Researcher: The target is ribonuclease mitogillin from Aspergillus fumigatus: ATWTCINQQLNPKTNKWEDKRLLYSQAKAESNSHHAPLSDGKTGSSYPHWFTNGYDGNGKLIKGRTPIKFGKADCDRPPKHSQNGMGKDDHYLLEFPTFPDGHDYKFDSKKPKEDPGPARVIYTYPNKVFCGIVAHQRGNQGDLRLCSH

The starting minibinder is: MSKKELEEKVDELADELIEKLAEELGWTPEELRSENRHDYKDVIREIFENKKKMSKKELKKLYLKLSKDYYFNPEVTEIMKKLVFENVQ

Predicted structure:
Amino acid sequence: ATWTCINQQLNPKTNKWEDKRLLYSQAKAESNSHHAPLSDGKTGSSYPHWFTNGYDGNGKLIKGRTPIKFGKADCDRPPKHSQNGMGKDDHYLLEFPTFPDGHDYKFDSKKPKEDPGPARVIYTYPNKVFCGIVAHQRGNQGDLRLCSH
Amino acid sequence: MSKKELEEKVDELADELIEKLAEELGWTPEELRSENRHDYKDVIREIFENKKKMSKKELKKLYLKLSKDYYFNPEVTEIMKKLVFENVQ
Repeated sequence: ATWTCINQQLNPKTNKWEDKRLLYSQAKAESNSHHAPLSDGKTGSSYPHWFTNGYDGNGKLIKGRTPIKFGKADCDRPPKHSQNGMGKDDHYLLEFPTFPDGHDYKFDSKKPKEDPGPARVIYTYPNKVFCGIVAHQRGNQGDLRLCSH
Repeated sequence: MSKKELEEKVDELADELIEKLAEELGWTPEELRSENRHDYKDVIREIFENKKKMSKKELKKLYLKLSKDYYFNPEVTEIMKKLVFENVQ
């Protein structure tokens, strides 16, 4: 499947934010997640790490938050995320950078880290079930929104 | 400043930054903690580690370089700059 993300990027010539349509392959994003280390923020780049989706570590929704619905039971259930994030009974979502060209993010790079871009593949810990592709509305920071497919 | 005192100050400022970004930009604090807090801490720490070794002008130049190296949105660069340099004293 092809996923379409809308992301505003700053045009350095005009200093104005411009909408960009970015096209991602589900198969390439799944490949990115399968190649990612099984880690919760302990790499040089801090990716992959827990995607909270509005929940705390005990699966309670944080006040005022609305979780993204991915449409799969394994992806939409409230998480269990222990202090270390790698517990035997833990289940939660991970996020990892994904790119239109499908290359693997250099997860252990630091100073400088590879640009993670605006988009993330979302998948489950520990079984790496694919959930979806999300992207920042603007640049590389701020809230992540589910891309269309 | 001891390593422990530095890390406590870095944590304090990172959390303050996240609150300010949520307030000013309408972003979700939990997402910023998950996605960006580590990077904000790295930048703040490097500025504070150099505060006695560099002039304020040199620190601001370093900060702008770090902001680019971490791919921060321009609005984050500006808000963080104000917060950090009010506290680098």

Modeller: All structures, gains, losses and neutral effects here are computational estimates, not measurements.

Researcher: The first trial is Trp27Lys, in a binder loop where tryptophan rests against target Gln141 and Gly142. Does it tend to improve or spoil binding?

Modeller: It is predicted to spoil it badly. Lysine hydrogen-bonds to target Gln137, but the ring's packing disappears, and binder Thr28 lets go of target Arg65 and Asp143. Tryptophan probably helps seat this loop.

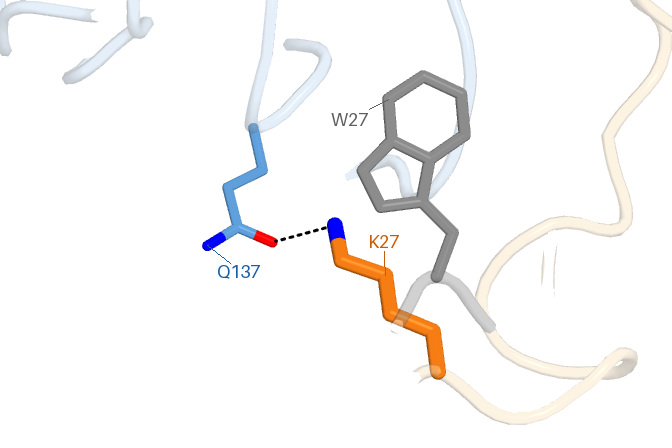
Trp27Lys near target Gln137, with the old side chain overlaid in gray, the new one in orange and the target in blue. Dashes in these pictures mark polar contacts in a single prediction; a bond that most other predictions lack is treated as absent in the text.

Researcher: In binder helix 2, Asp42 forms a salt bridge with target Lys110. Predict the consequence of Asp42Glu for target engagement.

Modeller: Slightly stronger engagement is expected, so the mutation is kept. Glu42 has no stable partner, while binder Glu30 gains a salt bridge to target Arg65 and binder Glu31 bonds to the target's Leu144 backbone. The benefit may be indirect.

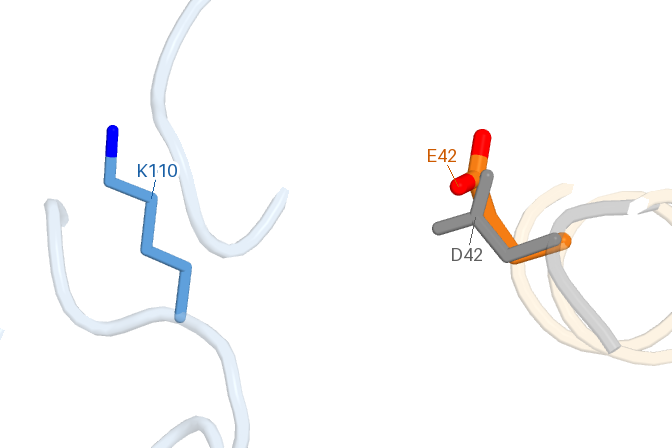
Asp42Glu with target Lys110.

Researcher: Asn36Tyr + His38Asp changes helix 2 residues lying against target Gln141 and Ser46, respectively. Which binds more tightly, this variant or the best design so far?

Modeller: The best design so far, by prediction. Tyr36 adds a hydrogen bond to the target's Asn140 backbone and Asp38 bonds to target Ser46, but binder Glu31 leaves target Arg65, Asp143 and Leu144. That shift may outweigh the new bonds.

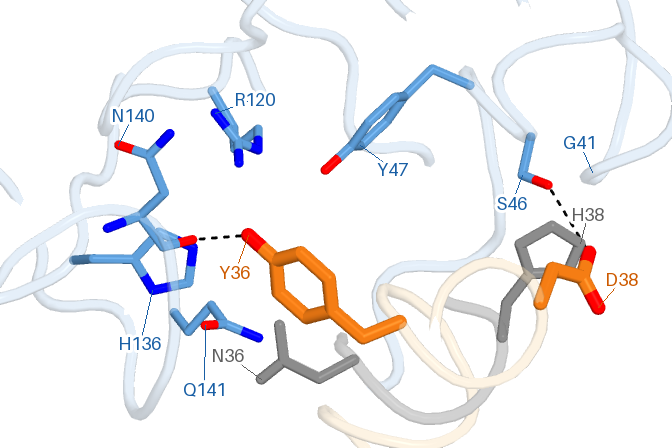
Asn36Tyr + His38Asp among target residues including Ser46, Asn140 and Gln141.

Researcher: Binder loop residue Thr28 touches target Arg65 and hydrogen-bonds to Asp143. Binder Glu31, in helix 2, contacts both, plus target Leu144. Is binding lost with Thr28Asp + Glu31Asp?

Modeller: Yes, predicted binding declines. Both aspartates pair with target Arg65, but position 28 loses its side-chain bond to target Asp143, and Asp31 sits near that same acid. Crowded negative charge is a plausible cost.

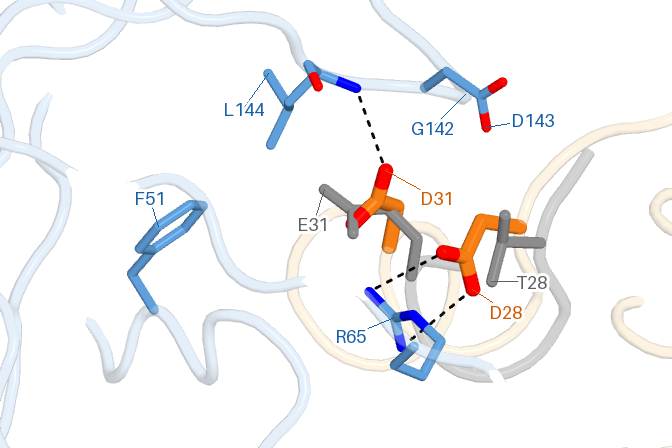
Thr28Asp + Glu31Asp with target Arg65, Asp143 and Leu144.

Researcher: Thr28Ser + Glu30Asp trims that same threonine and a helix 2 glutamate contacting target Thr52, Ile62 and Arg65. Has binding improved over the best design so far?

Modeller: Yes, modelled binding improves, and both mutations carry forward. The smaller residues keep their partners, including the hydroxyl's bond to target Asp143, and binder Ser34 regains a bond to the target's Trp50 backbone. The same chemistry in less space may fit better, though neither mutation can be credited alone.

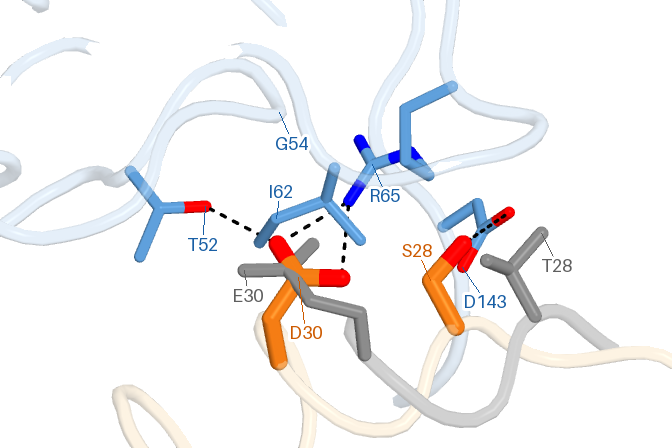
Thr28Ser + Glu30Asp with target Thr52, Ile62, Arg65 and Asp143.

Researcher: Binder Glu31 pairs with target Arg65, while binder loop residue Asn73 bonds to the backbone of target Arg138, Asn140 and Gln141. Should Glu31Ser + Asn73Asp be considered a gain-of-binding variant?

Modeller: No, it is predicted to lose binding. Ser31 trades the salt bridge for hydrogen bonds to target Arg65 and Asp143. Asp73, lacking the amide's hydrogen donor, loses side-chain bonds to the target's Arg138 and Gln141 backbone. Either loss could matter.

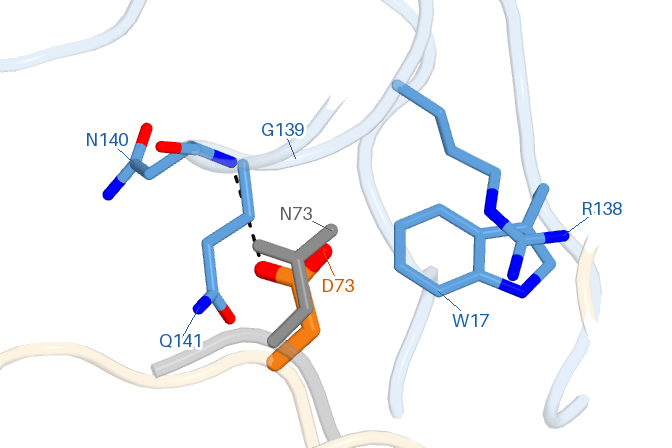
Asn73Asp with target Arg138, Asn140 and Gln141.

Researcher: Trp27Tyr + Ser34His replaces the tryptophan on target Gln141 and Gly142, and a helix 2 serine bonded to target His49 and Trp50. Does this improve or spoil binding?

Modeller: It spoils predicted binding severely. Tyr27 keeps only target Gly142, and His34 leans on target Thr52 without serine's bonds. A smaller ring may be a poor substitute for tryptophan, but histidine could share the blame.

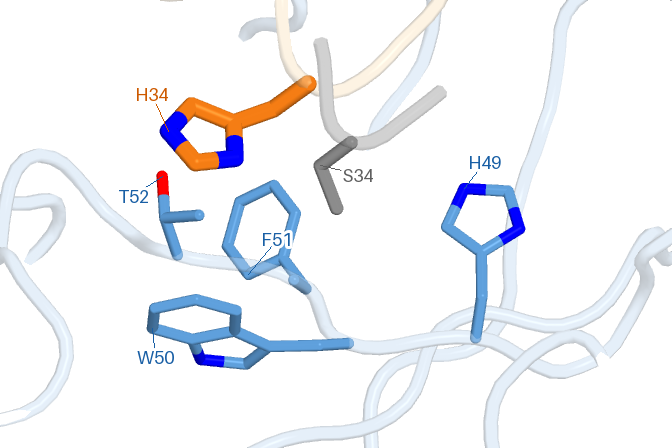
Ser34His with target His49, Trp50, Phe51 and Thr52.

Researcher: Binder loop residue Tyr71 lies along target Lys113 through Pro116, bonding to their backbone. Met80, in binder helix 4, has no lasting target contact. What should Tyr71Thr + Met80Phe do to engagement?

Modeller: Little change is predicted, and the pair is not kept. Thr71 touches target Asp115 and bonds to Asn140, perhaps offsetting the lost ring. Phe80 finds no steady partner.

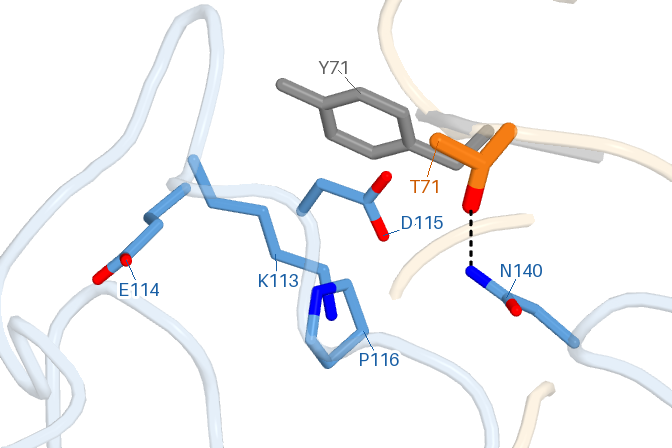
Tyr71Thr with target Lys113 through Pro116 and Asn140.

Researcher: Tyr63Phe removes a hydroxyl in binder helix 3, at a site without stable target contact. Which binds more tightly, the variant or the best design so far?

Modeller: Neither; they look equivalent in the predictions, so tyrosine stays. Phenylalanine makes no stable contact either, suggesting the hydroxyl matters little to the interface.

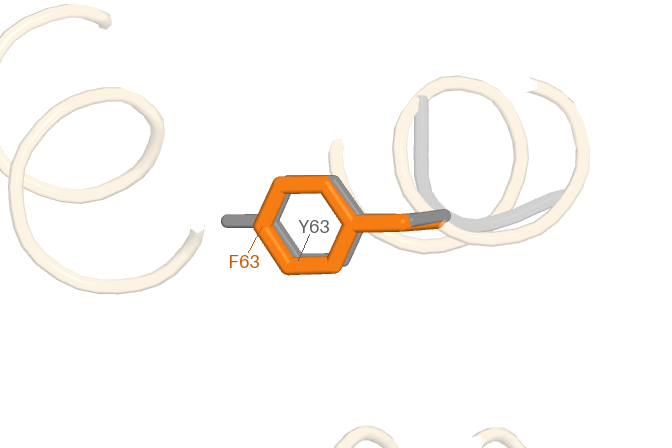
Tyr63Phe, with no target residue near enough to show.

Researcher: Binder Ser34 bonds to target His49 and Trp50, and binder Asn73 to the target backbone around Asn140. Is binding lost with Ser34Gln + Asn73Asp?

Modeller: No, computed binding is preserved, though the pair is not adopted. Gln34 moves to target Phe51 and Thr52, while Asp73 touches target Trp17 and forms a salt bridge with Arg138. The new contacts may balance those surrendered.

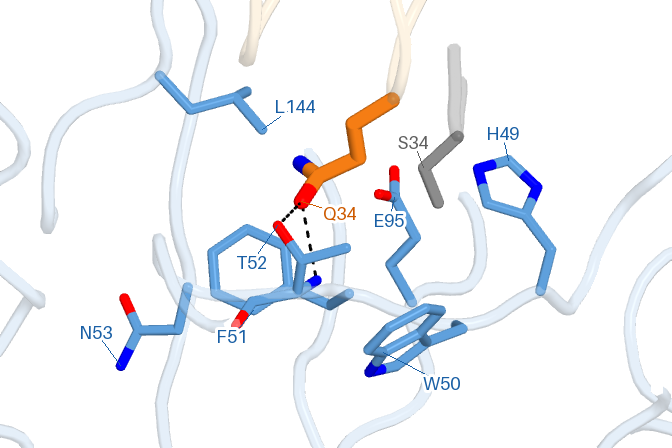
Ser34Gln with target His49, Trp50, Phe51 and Thr52.

Researcher: Ser34Thr + Lys56Leu changes that serine at target His49 and Trp50, plus a helix 3 lysine with no steady target partner. Has binding improved over the best design so far?

Modeller: Yes, predicted binding improves slightly, and both are kept. Thr34 retains its backbone bond to target His49 and nestles against Trp50, plausibly helped by its extra methyl group. Leu56 has no steady contact, but an indirect contribution remains possible.

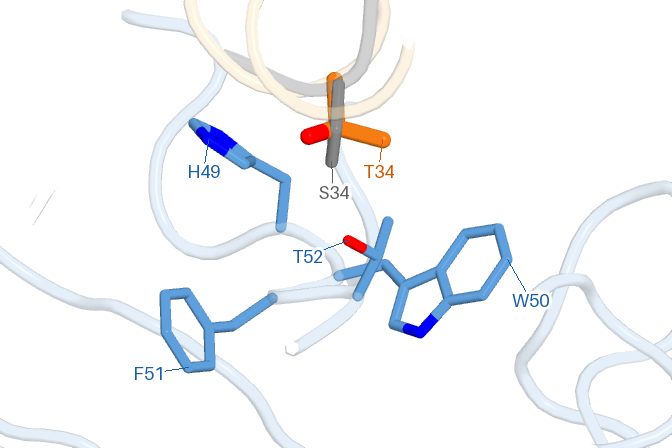
Ser34Thr with target His49 through Thr52.

Researcher: Binder Glu35, in helix 2, bonds to target Tyr47, His49 and His136 and pairs with Arg120. Binder Trp27 still covers target Gln141 and Gly142. Is Trp27Asn + Glu35Asn a gain-of-binding variant?

Modeller: No, the predicted loss is large. Asn27 only grazes target Gly142 and Asp143, and Asn35 keeps just target His49. Losing the ring's packing probably hurts, and losing glutamate's reach and charge may add to it.

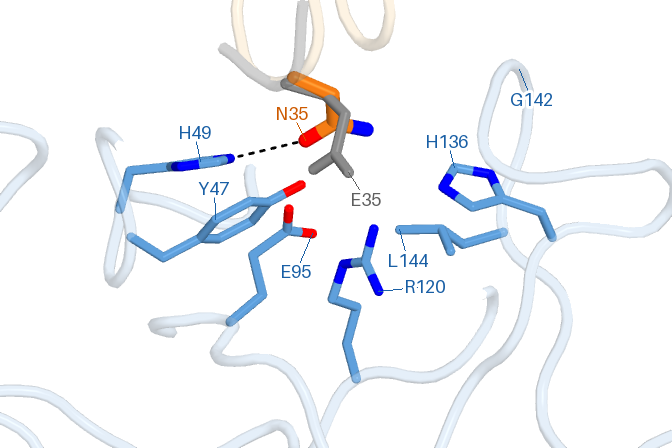
Glu35Asn with target Tyr47, His49, Arg120 and His136.

Researcher: Tyr71Thr + Asn73Glu alters the binder loop that holds target Lys113 through Pro116 and Arg138 through Gln141. Does it tend to improve or spoil binding?

Modeller: It is expected to spoil it greatly. Thr71 turns to target Asn140 and Gln141. Glu73 touches target Trp17 and pairs with Arg138, but loses asparagine's bonds to the backbone. Thr71 is tolerated in its other pairing, so the cause may be glutamate, or disturbing both positions together.

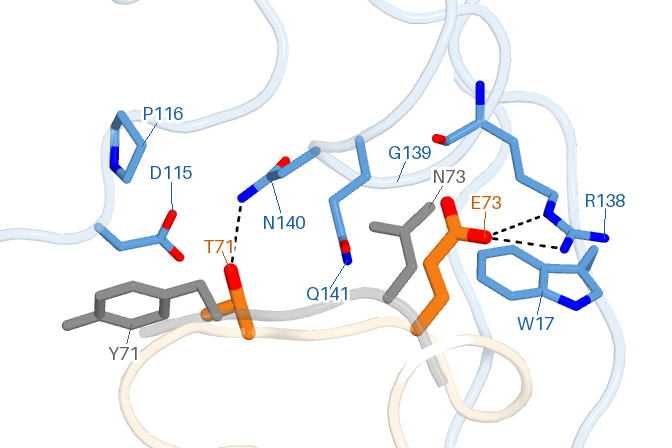
Tyr71Thr + Asn73Glu with target Trp17, Asp115, Arg138, Asn140 and Gln141.

Researcher: Binder Thr34 contacts target His49 and Trp50, next to binder Glu35 and its polar network around target Arg120. Predict the consequence of Thr34Gln + Glu35Asp for engagement.

Modeller: No real change is expected, so the best design so far stands. Gln34 keeps both partners and adds target Thr52. Asp35 bonds only to target His49, suggesting that the Arg120 salt bridge is dispensable, at least in this pairing.

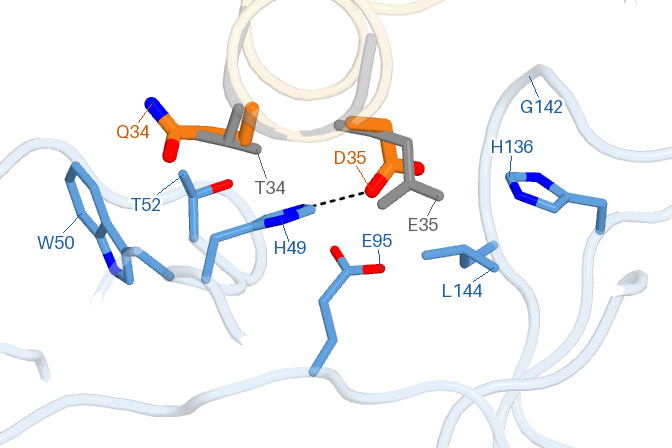
Thr34Gln + Glu35Asp with target His49, Trp50, Thr52 and Glu95.

Researcher: Thr34Gln + Leu56Lys replaces the threonine against target Trp50 and restores lysine where leucine has no steady target contact. Which binds more tightly, this variant or the best design so far?

Modeller: The predictions favor the best design so far. Gln34 bonds to target Thr52 and Glu95 but leaves Trp50, and binder Asp30 and Glu35 lose bonds to target Thr52 and Tyr47, respectively. Glutamine is tolerated in its other pairings, so the contacts do not settle which mutation is responsible.

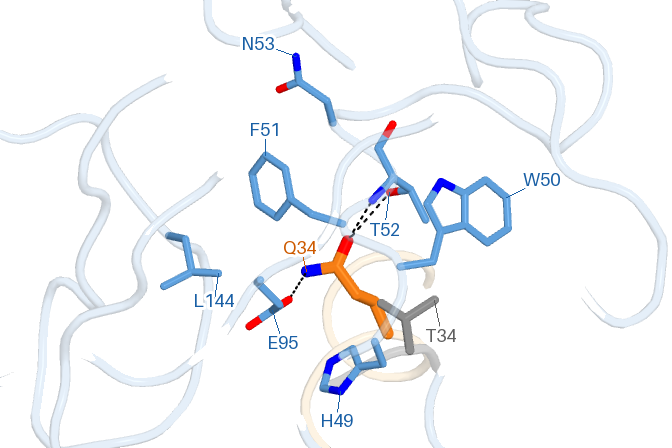
Thr34Gln with target Trp50, Phe51, Thr52 and Glu95.

Researcher: Which design is best overall?

Modeller: The one carrying Thr28Ser + Glu30Asp + Ser34Thr + Asp42Glu + Lys56Leu. It is predicted to be far better than the start, with a confidently modelled interface: MSKKELEEKVDELADELIEKLAEELGWSPDELRTENRHDYKEVIREIFENKKKMSLKELKKLYLKLSKDYYFNPEVTEIMKKLVFENVQ

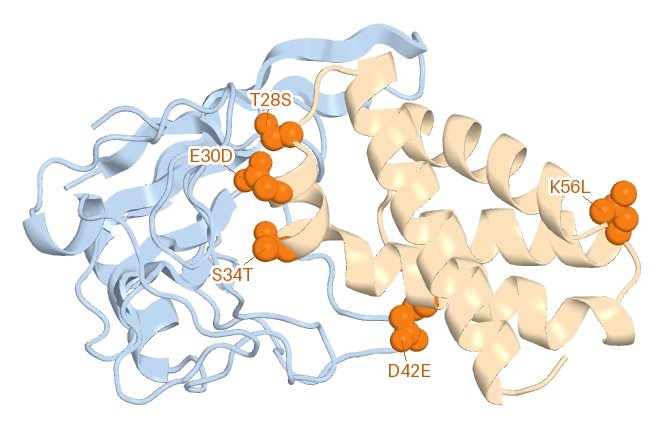
The final complex, with the target pale blue, the binder pale orange and the mutated side chains as orange spheres.

Researcher: What does this target want from a binder?

Modeller: The predictions favor holding the target loop around Gln141 with a broad ring at binder Trp27 and a short amide at Asn73, supported by binder Tyr40, Phe72 and Val76. Around target Arg65, they favor a small hydroxyl at binder position 28 and acids at 30 and 31. Binder Thr34 suits target His49 and Trp50. Binder Glu35 reaches the polar cluster around target Arg120, and binder Tyr71 covers the target's Lys113 loop, although aspartate and threonine, respectively, are tolerated in some pairings.

Above all, they argue against replacing binder Trp27, since every variant without it fares far worse. With less certainty, because the mutations come in pairs, they also disfavor adding an acid beside target Asp143, shortening binder Glu31, and disrupting binder positions 71 and 73 together. Modest changes that preserve side-chain chemistry at the interface tend to fare best.